Designing a minibinder against a Propionispira repeat protein

The target is a tetratricopeptide repeat-containing protein from Propionispira, or possibly one domain of it. Its binding site is mostly helical, with hydrophobic side chains lying among charged ones and a few loop residues at the margins.

Target sequence: MFFWNNNKKKQEVPVIEKVEVADIEKLKEKIECLETDLTAALGKDRIACLNALGSAYMEIQDTEQAIHYYEISLEEDTVFGKACTDLMSLYNIKRREAAVAKDDEQLQLYLNKIDNLMQTTKTIMRKV

The starting design is a 64-residue minibinder that meets this site with two helices: DDLEELERALTRLRRGVLDHLRRRDRRYFENGKPPTKAEIERTDREMRRFLEAAEILWRARRAR

Binder helix 1 runs past target Lys122, Met118, Asp115 and Arg95 toward the loop around Lys102, while helix 2 faces target Met88, Phe80, Met125 and Val128. Every structure and every effect on binding described here is a computed estimate, presumably reasonable but never measured. Each round makes one or more replacements in the working design, meaning the best design so far, and is judged against it.

1. Binder Leu51, in helix 2, rests against target Thr85 and Met88. What happens when p.Leu51Ala cuts it back to a methyl group? Result: the variant is about as good a predicted binder as the start, which remains the working design. Ala51 only grazes target Phe80 and Thr85, so the leucine's packing seems to contribute little.

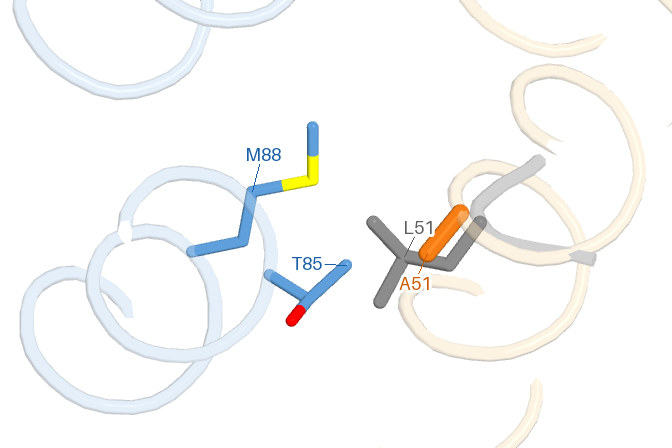
The p.Leu51Ala replacement beside target Thr85 and Met88, with the old side chain gray, the new one orange and target residues blue. The close-ups each come from a single predicted structure, whose polar contacts are dashed; the description keeps to bonds found in a majority of the models.

2. Binder Phe29 lies against target Lys102, Asp103, Asp104 and Leu107, while binder Arg61 touches Met125 and Val128 and hydrogen-bonds to the Met125 backbone. How does the design fare with both p.Phe29Ser and p.Arg61Tyr? Result: it is a poorer predicted binder, and the pair is dropped. The variant cannot be placed on the target with confidence. Losing either the aromatic packing or the hydrogen bond could be responsible.

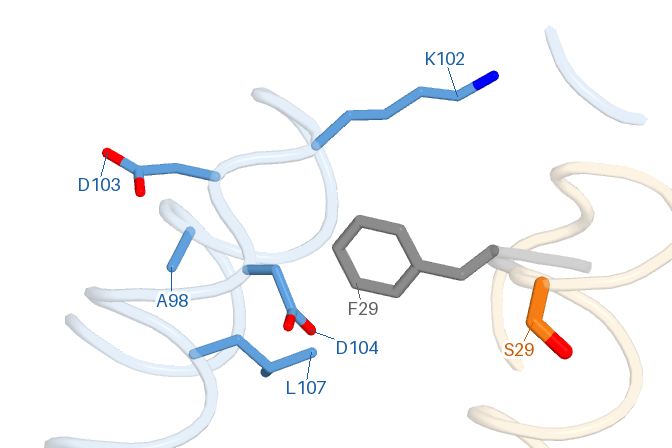
The p.Phe29Ser replacement, with the variant laid onto the earlier pose, near target Lys102, Asp103, Asp104 and Leu107.

3. In helix 1, binder Arg14 forms a salt bridge with target Asp115, touches Met118 and Gln119, and sits near the positive charge of Lys122. What does p.Arg14His do? Result: this is a far better predicted binder and becomes the working design. His14 hydrogen-bonds to both Asp115 and Lys122 while nestling against Met118, Gln119 and Lys122. Binder Leu10 now reaches Lys122 too. A mostly neutral ring that can donate and accept hydrogen bonds probably suits these opposite charges, whereas arginine attracts one and repels the other.

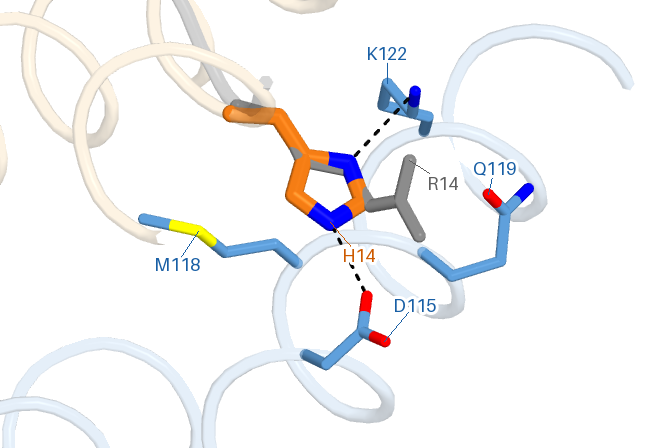
The p.Arg14His replacement among target Asp115, Met118, Gln119 and Lys122.

4. Binder Trp58, late in helix 2, spreads across target Phe80, Ile124, Met125 and Val128. What follows from p.Trp58Leu? Result: the smaller residue gives a better predicted binder and is carried forward. Leu58 keeps Met125 and Val128, and target Phe80 gains contact with binder Leu51 while losing it with Glu55. A compact side chain may let the helix settle more comfortably, even though it touches less.

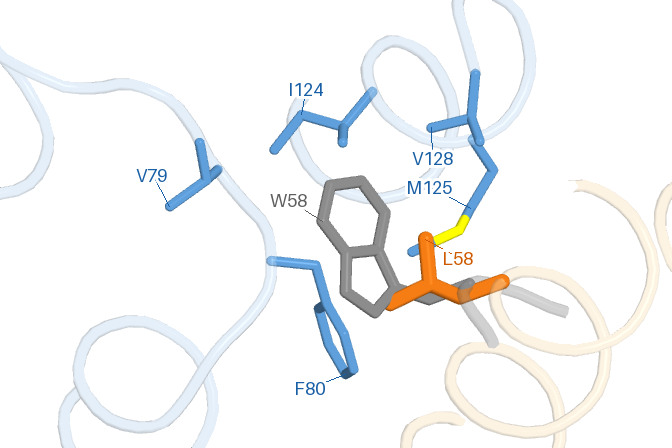
The p.Trp58Leu replacement with target Phe80, Ile124, Met125 and Val128.

5. Binder Leu58 now sits against target Met125 and Val128. Does moving its branch point with p.Leu58Ile matter? Result: predicted binding is about the same, so leucine stays. Ile58 adds target Phe80, and binder Glu7, Glu55 and Arg61 gain contacts, but binder Arg22 loses a salt bridge to target Asp115. Either aliphatic shape appears to fit.

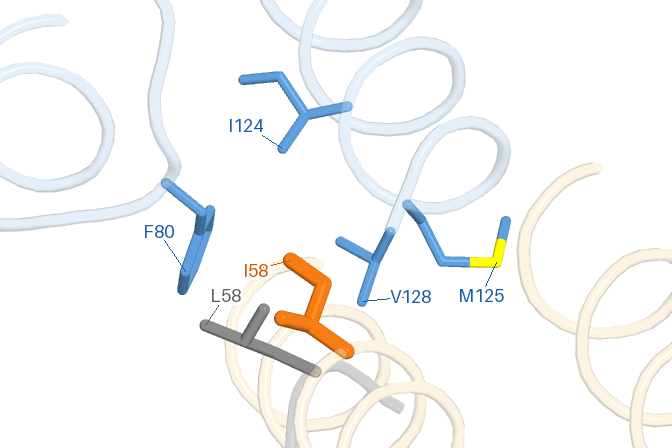
The p.Leu58Ile replacement with target Phe80, Ile124, Met125 and Val128.

6. Binder Met47, in helix 2, contacts target Met88, Asn92 and Ile114. What if p.Met47Glu puts a charge there? Result: the variant is neither a better nor a poorer predicted binder, and methionine is retained. Glu47 still touches Met88 and hydrogen-bonds to Asn92, but gives up Ile114. The new polar bond may offset the lost hydrophobic contact.

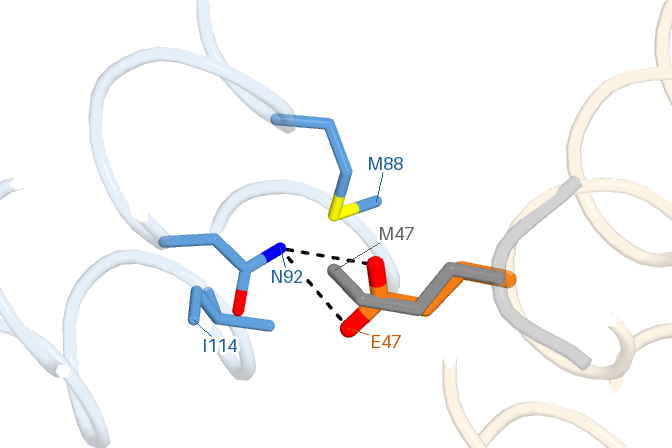
The p.Met47Glu replacement near target Met88, Asn92 and Ile114.

7. Binder Phe50 lies among target Met88, Met118, Thr121 and Lys122, and binder Arg61 bonds to the Met125 backbone and touches Val128. What comes of combining p.Phe50Leu with p.Arg61Tyr? Result: a far poorer predicted binder emerges and is set aside. No reliable bound arrangement is found. Leucine may underfill the ring's space, but Tyr61 was also present in round 2, so the loss cannot be assigned to position 50 alone.

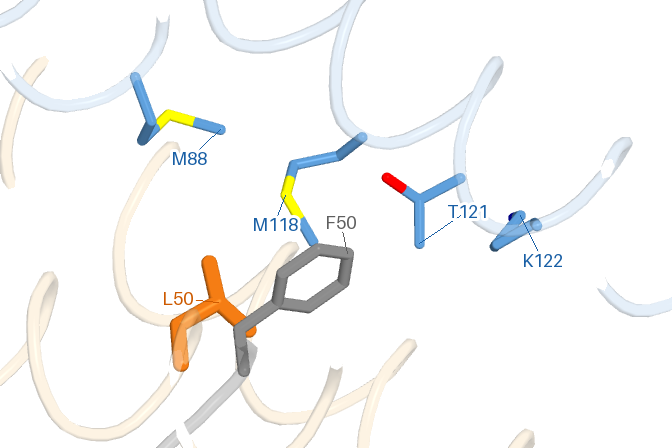
The p.Phe50Leu replacement among target Met88, Met118, Thr121 and Lys122.

8. Binder Val17, in helix 1, leans on target Met118, while binder Arg61 still meets Val128 and the Met125 backbone. How do p.Val17Thr and p.Arg61Lys perform together? Result: they make a better predicted binder, and both enter the working design. Thr17 and Lys61 keep the same partners as their predecessors, hydrogen bond included. The contacts do not explain the gain or show which replacement supplies it.

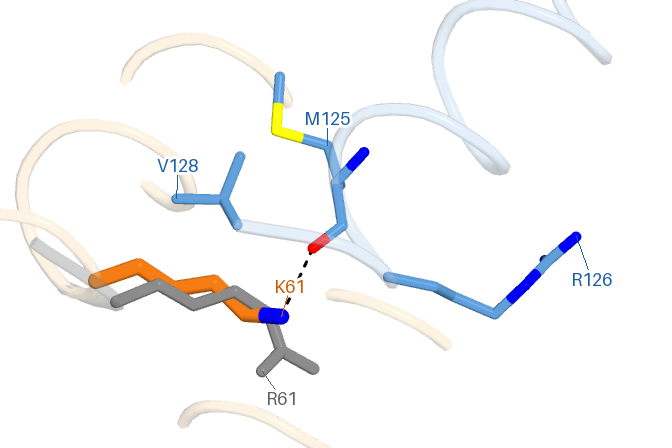
The p.Arg61Lys replacement beside target Met125, Arg126 and Val128.

9. Binder Asp44, in helix 2, has a hydrogen bond to target Asn92 and a salt bridge to Arg96. What is the effect of p.Asp44Leu? Result: the variant is a comparable predicted binder and is not adopted. Leu44 loses both interactions and merely brushes Asn92. Perhaps those polar bonds bring little net benefit because water competes for the same groups.

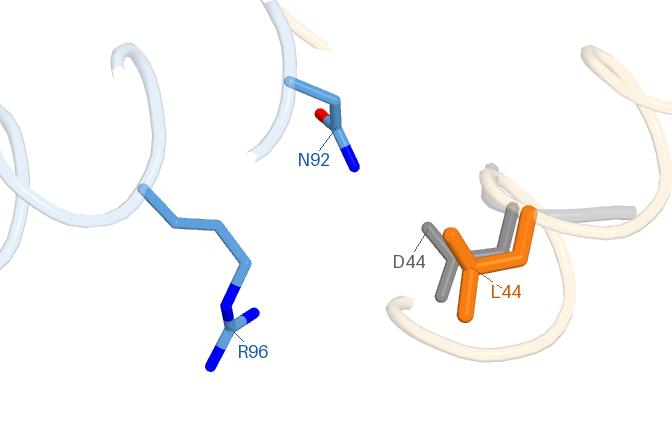
The p.Asp44Leu replacement near target Asn92 and Arg96.

10. Binder Glu55, in helix 2, makes only glancing contact with target Phe80. What happens when p.Glu55Tyr places an aromatic ring there? Result: predicted binding hardly moves, and glutamate stays. Tyr55 also just skims Phe80, while binder Leu58 loses touch with it. Position 55 may be too peripheral for the rings to pack usefully.

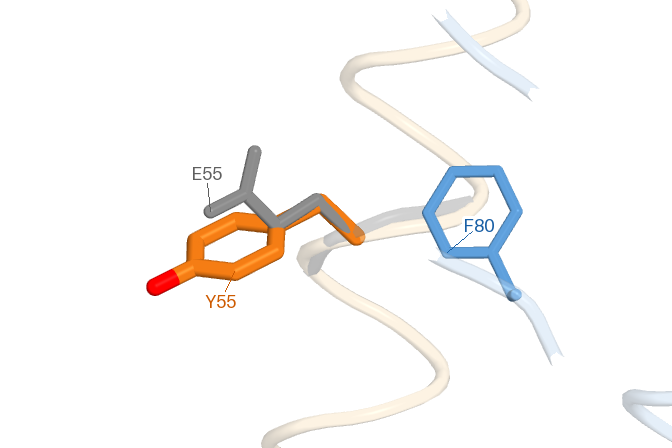
The p.Glu55Tyr replacement beside target Phe80.

11. Binder Lys61, near the end of helix 2, hydrogen-bonds to the backbone of target Met125 and lies against Val128. How does p.Lys61Val compare? Result: it is a far poorer predicted binder, so lysine remains. Val61 makes no lasting contact with the target. This lone replacement suggests that the position needs reach and a hydrogen-bond donor, although valine's weaker preference for helices could also contribute.

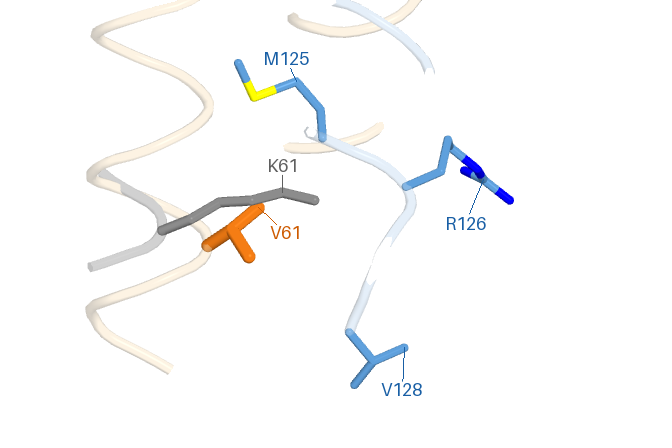
The p.Lys61Val replacement beside target Met125, Arg126 and Val128.

12. Binder Leu18, in helix 1, touches target Asp115, and binder Glu55 lies at the edge of Phe80. What do p.Leu18Ile and p.Glu55Tyr do as a pair? Result: the outcome is a similar predicted binder, and neither is kept. Ile18 extends its contacts to target Ile114 and Met118, while Tyr55 again scarcely meets Phe80. The added contacts apparently count for little.

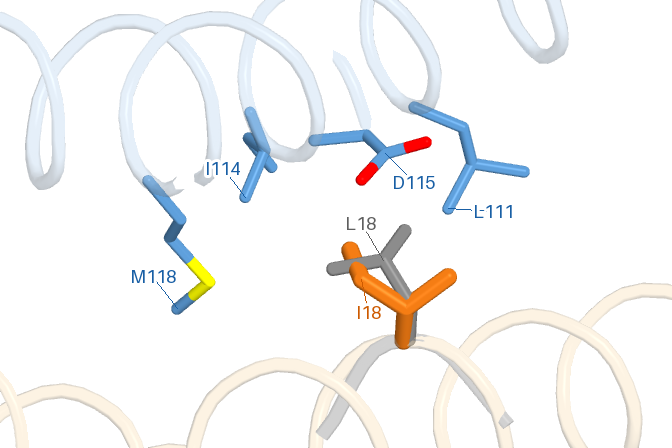
The p.Leu18Ile replacement with target Leu111, Ile114, Asp115 and Met118.

13. With binder Leu18 still against target Asp115, what does p.Leu18Ile do alone? Result: this too is an essentially equal predicted binder, leaving the working design unchanged. Ile18 touches Asp115 and Met118, and binder Leu58 loses target Phe80. Together with round 10, this argues against a gain and a loss having cancelled between the paired replacements of round 12.

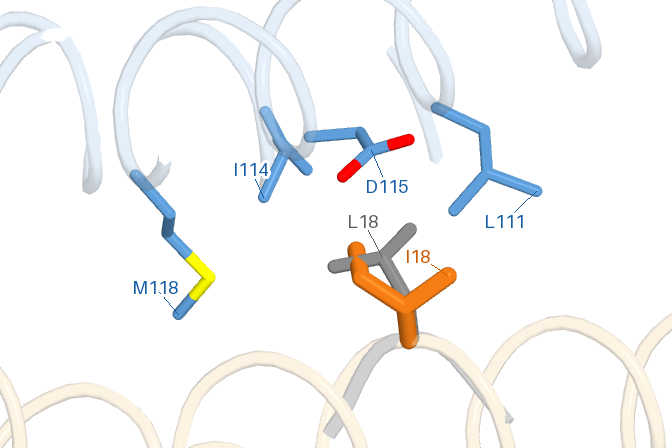
The p.Leu18Ile replacement near target Leu111, Ile114, Asp115 and Met118.

14. Binder Arg24, in helix 1, sits close to the likewise positive target Arg95, and binder Leu51 contacts Phe80, Thr85 and Met88. Where do p.Arg24Ile and p.Leu51Met lead? Result: the variant is a better predicted binder, and both replacements carry forward. Ile24 has no consistent target partner, while Met51 keeps the leucine's neighbours and adds Cys84. Relief of charge repulsion and the fit of a flexible methionine are both plausible causes, and this round cannot separate them.

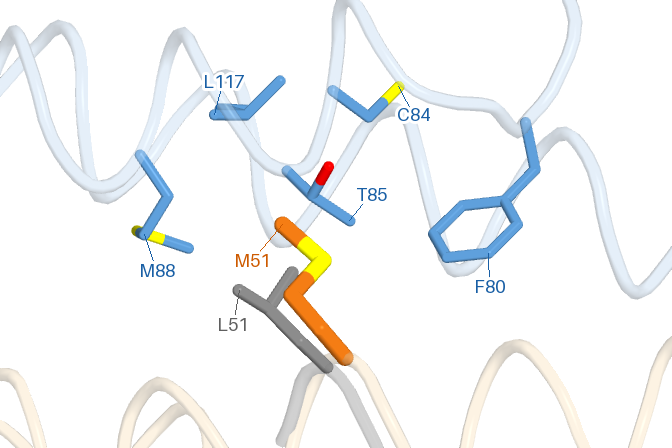
The p.Leu51Met replacement among target Phe80, Cys84, Thr85 and Met88.

15. Binder Leu10, early in helix 1, rests on target Lys122. What does enlarging it with p.Leu10Phe bring? Result: the design is a poorer predicted binder, and leucine is kept. Phe10 holds on to Lys122 and also reaches target Met125, so the contacts do not account for the decline. The rigid ring may be an awkward fit here.

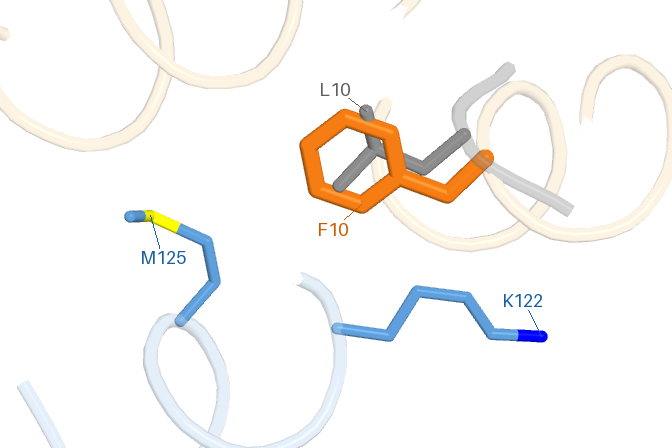
The p.Leu10Phe replacement beside target Lys122 and Met125.

16. Binder Asp25, in helix 1, forms a salt bridge with target Arg95 and also touches Leu107. How does the design respond to p.Asp25Ser? Result: it becomes a poorer predicted binder, so aspartate stays. The binder adopts a different pose, with Ser25 against target Phe80. The charge pair probably helps to hold helix 1 in register, which a neutral serine would do less well.

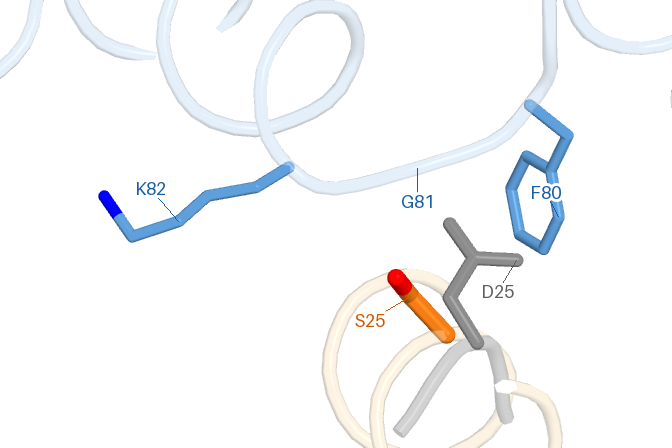
The p.Asp25Ser replacement, with the old binder laid onto the new pose, near target Phe80, Gly81 and Lys82.

17. In helix 2, binder Phe50 now contacts target Met118, Thr121 and Lys122, and binder Leu57 contacts Met125. What results from p.Phe50Trp with p.Leu57Met? Result: the pair yields a far poorer predicted binder and is discarded. Both new side chains keep the old partners, so the contacts offer no explanation. Tryptophan may be too bulky for this central spot, though a cost from Met57 cannot be excluded.

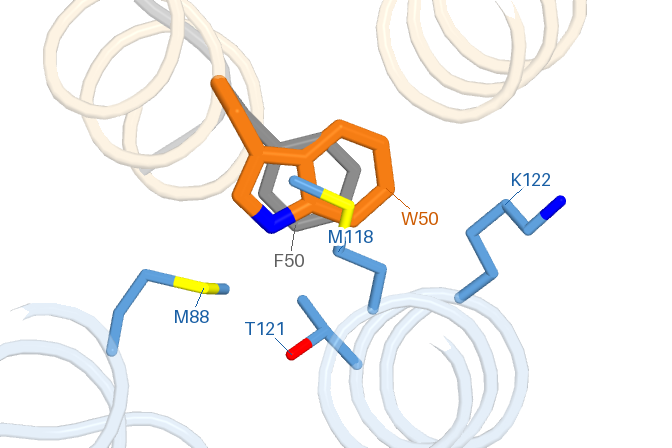
The p.Phe50Trp replacement among target Met88, Met118, Thr121 and Lys122.

The best design overall is the one from round 14, carrying p.Arg14His, p.Val17Thr, p.Arg24Ile, p.Leu51Met, p.Trp58Leu and p.Arg61Lys. It is a far better predicted binder than the start, and its interface is modelled with confidence.

Final sequence: DDLEELERALTRLHRGTLDHLRRIDRRYFENGKPPTKAEIERTDREMRRFMEAAEILLRAKRAR

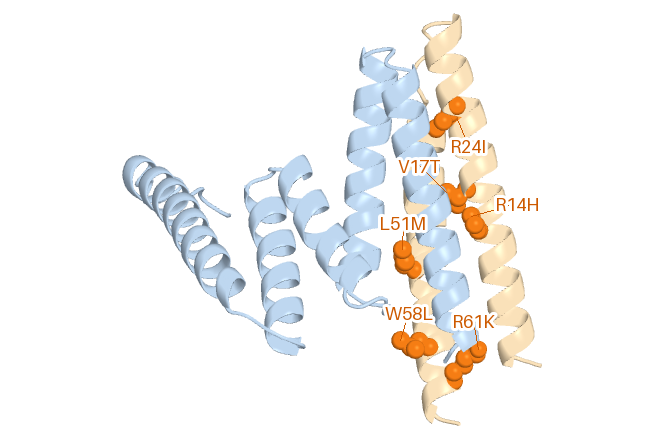
The whole final complex, with the target pale blue, the binder pale orange and side chains that differ from the start as orange spheres.

What, then, does this target want from a binder? The predictions favor three polar anchors. Binder position 14 does well with histidine, which links target Asp115 and Lys122. Position 25 favors an acidic side chain facing target Arg95. Position 61 favors a long donor, lysine or arginine, that reaches the backbone of target Met125.

Around these anchors, the predictions favor hydrophobic packing of moderate size: binder Leu10 on target Lys122, and leucine or isoleucine at binder position 58 against target Met125 and Val128. Binder Phe50 over target Met118 and binder Phe29 at the Lys102 loop look worth keeping, though both were changed only in pairs. The same caution applies to the gains that came with binder Thr17, Ile24, Met51 and Lys61. Binder positions 18, 44, 47 and 55 tolerate the replacements tried without benefiting.

The predictions argue against arginine beside target Lys122, and possibly beside Arg95, against large aromatic rings at binder positions 10 and 58, and against short, uncharged substitutes at 25 and 61. On this surface, matching charge, size and reach appears to matter more to predicted binding than touching additional residues.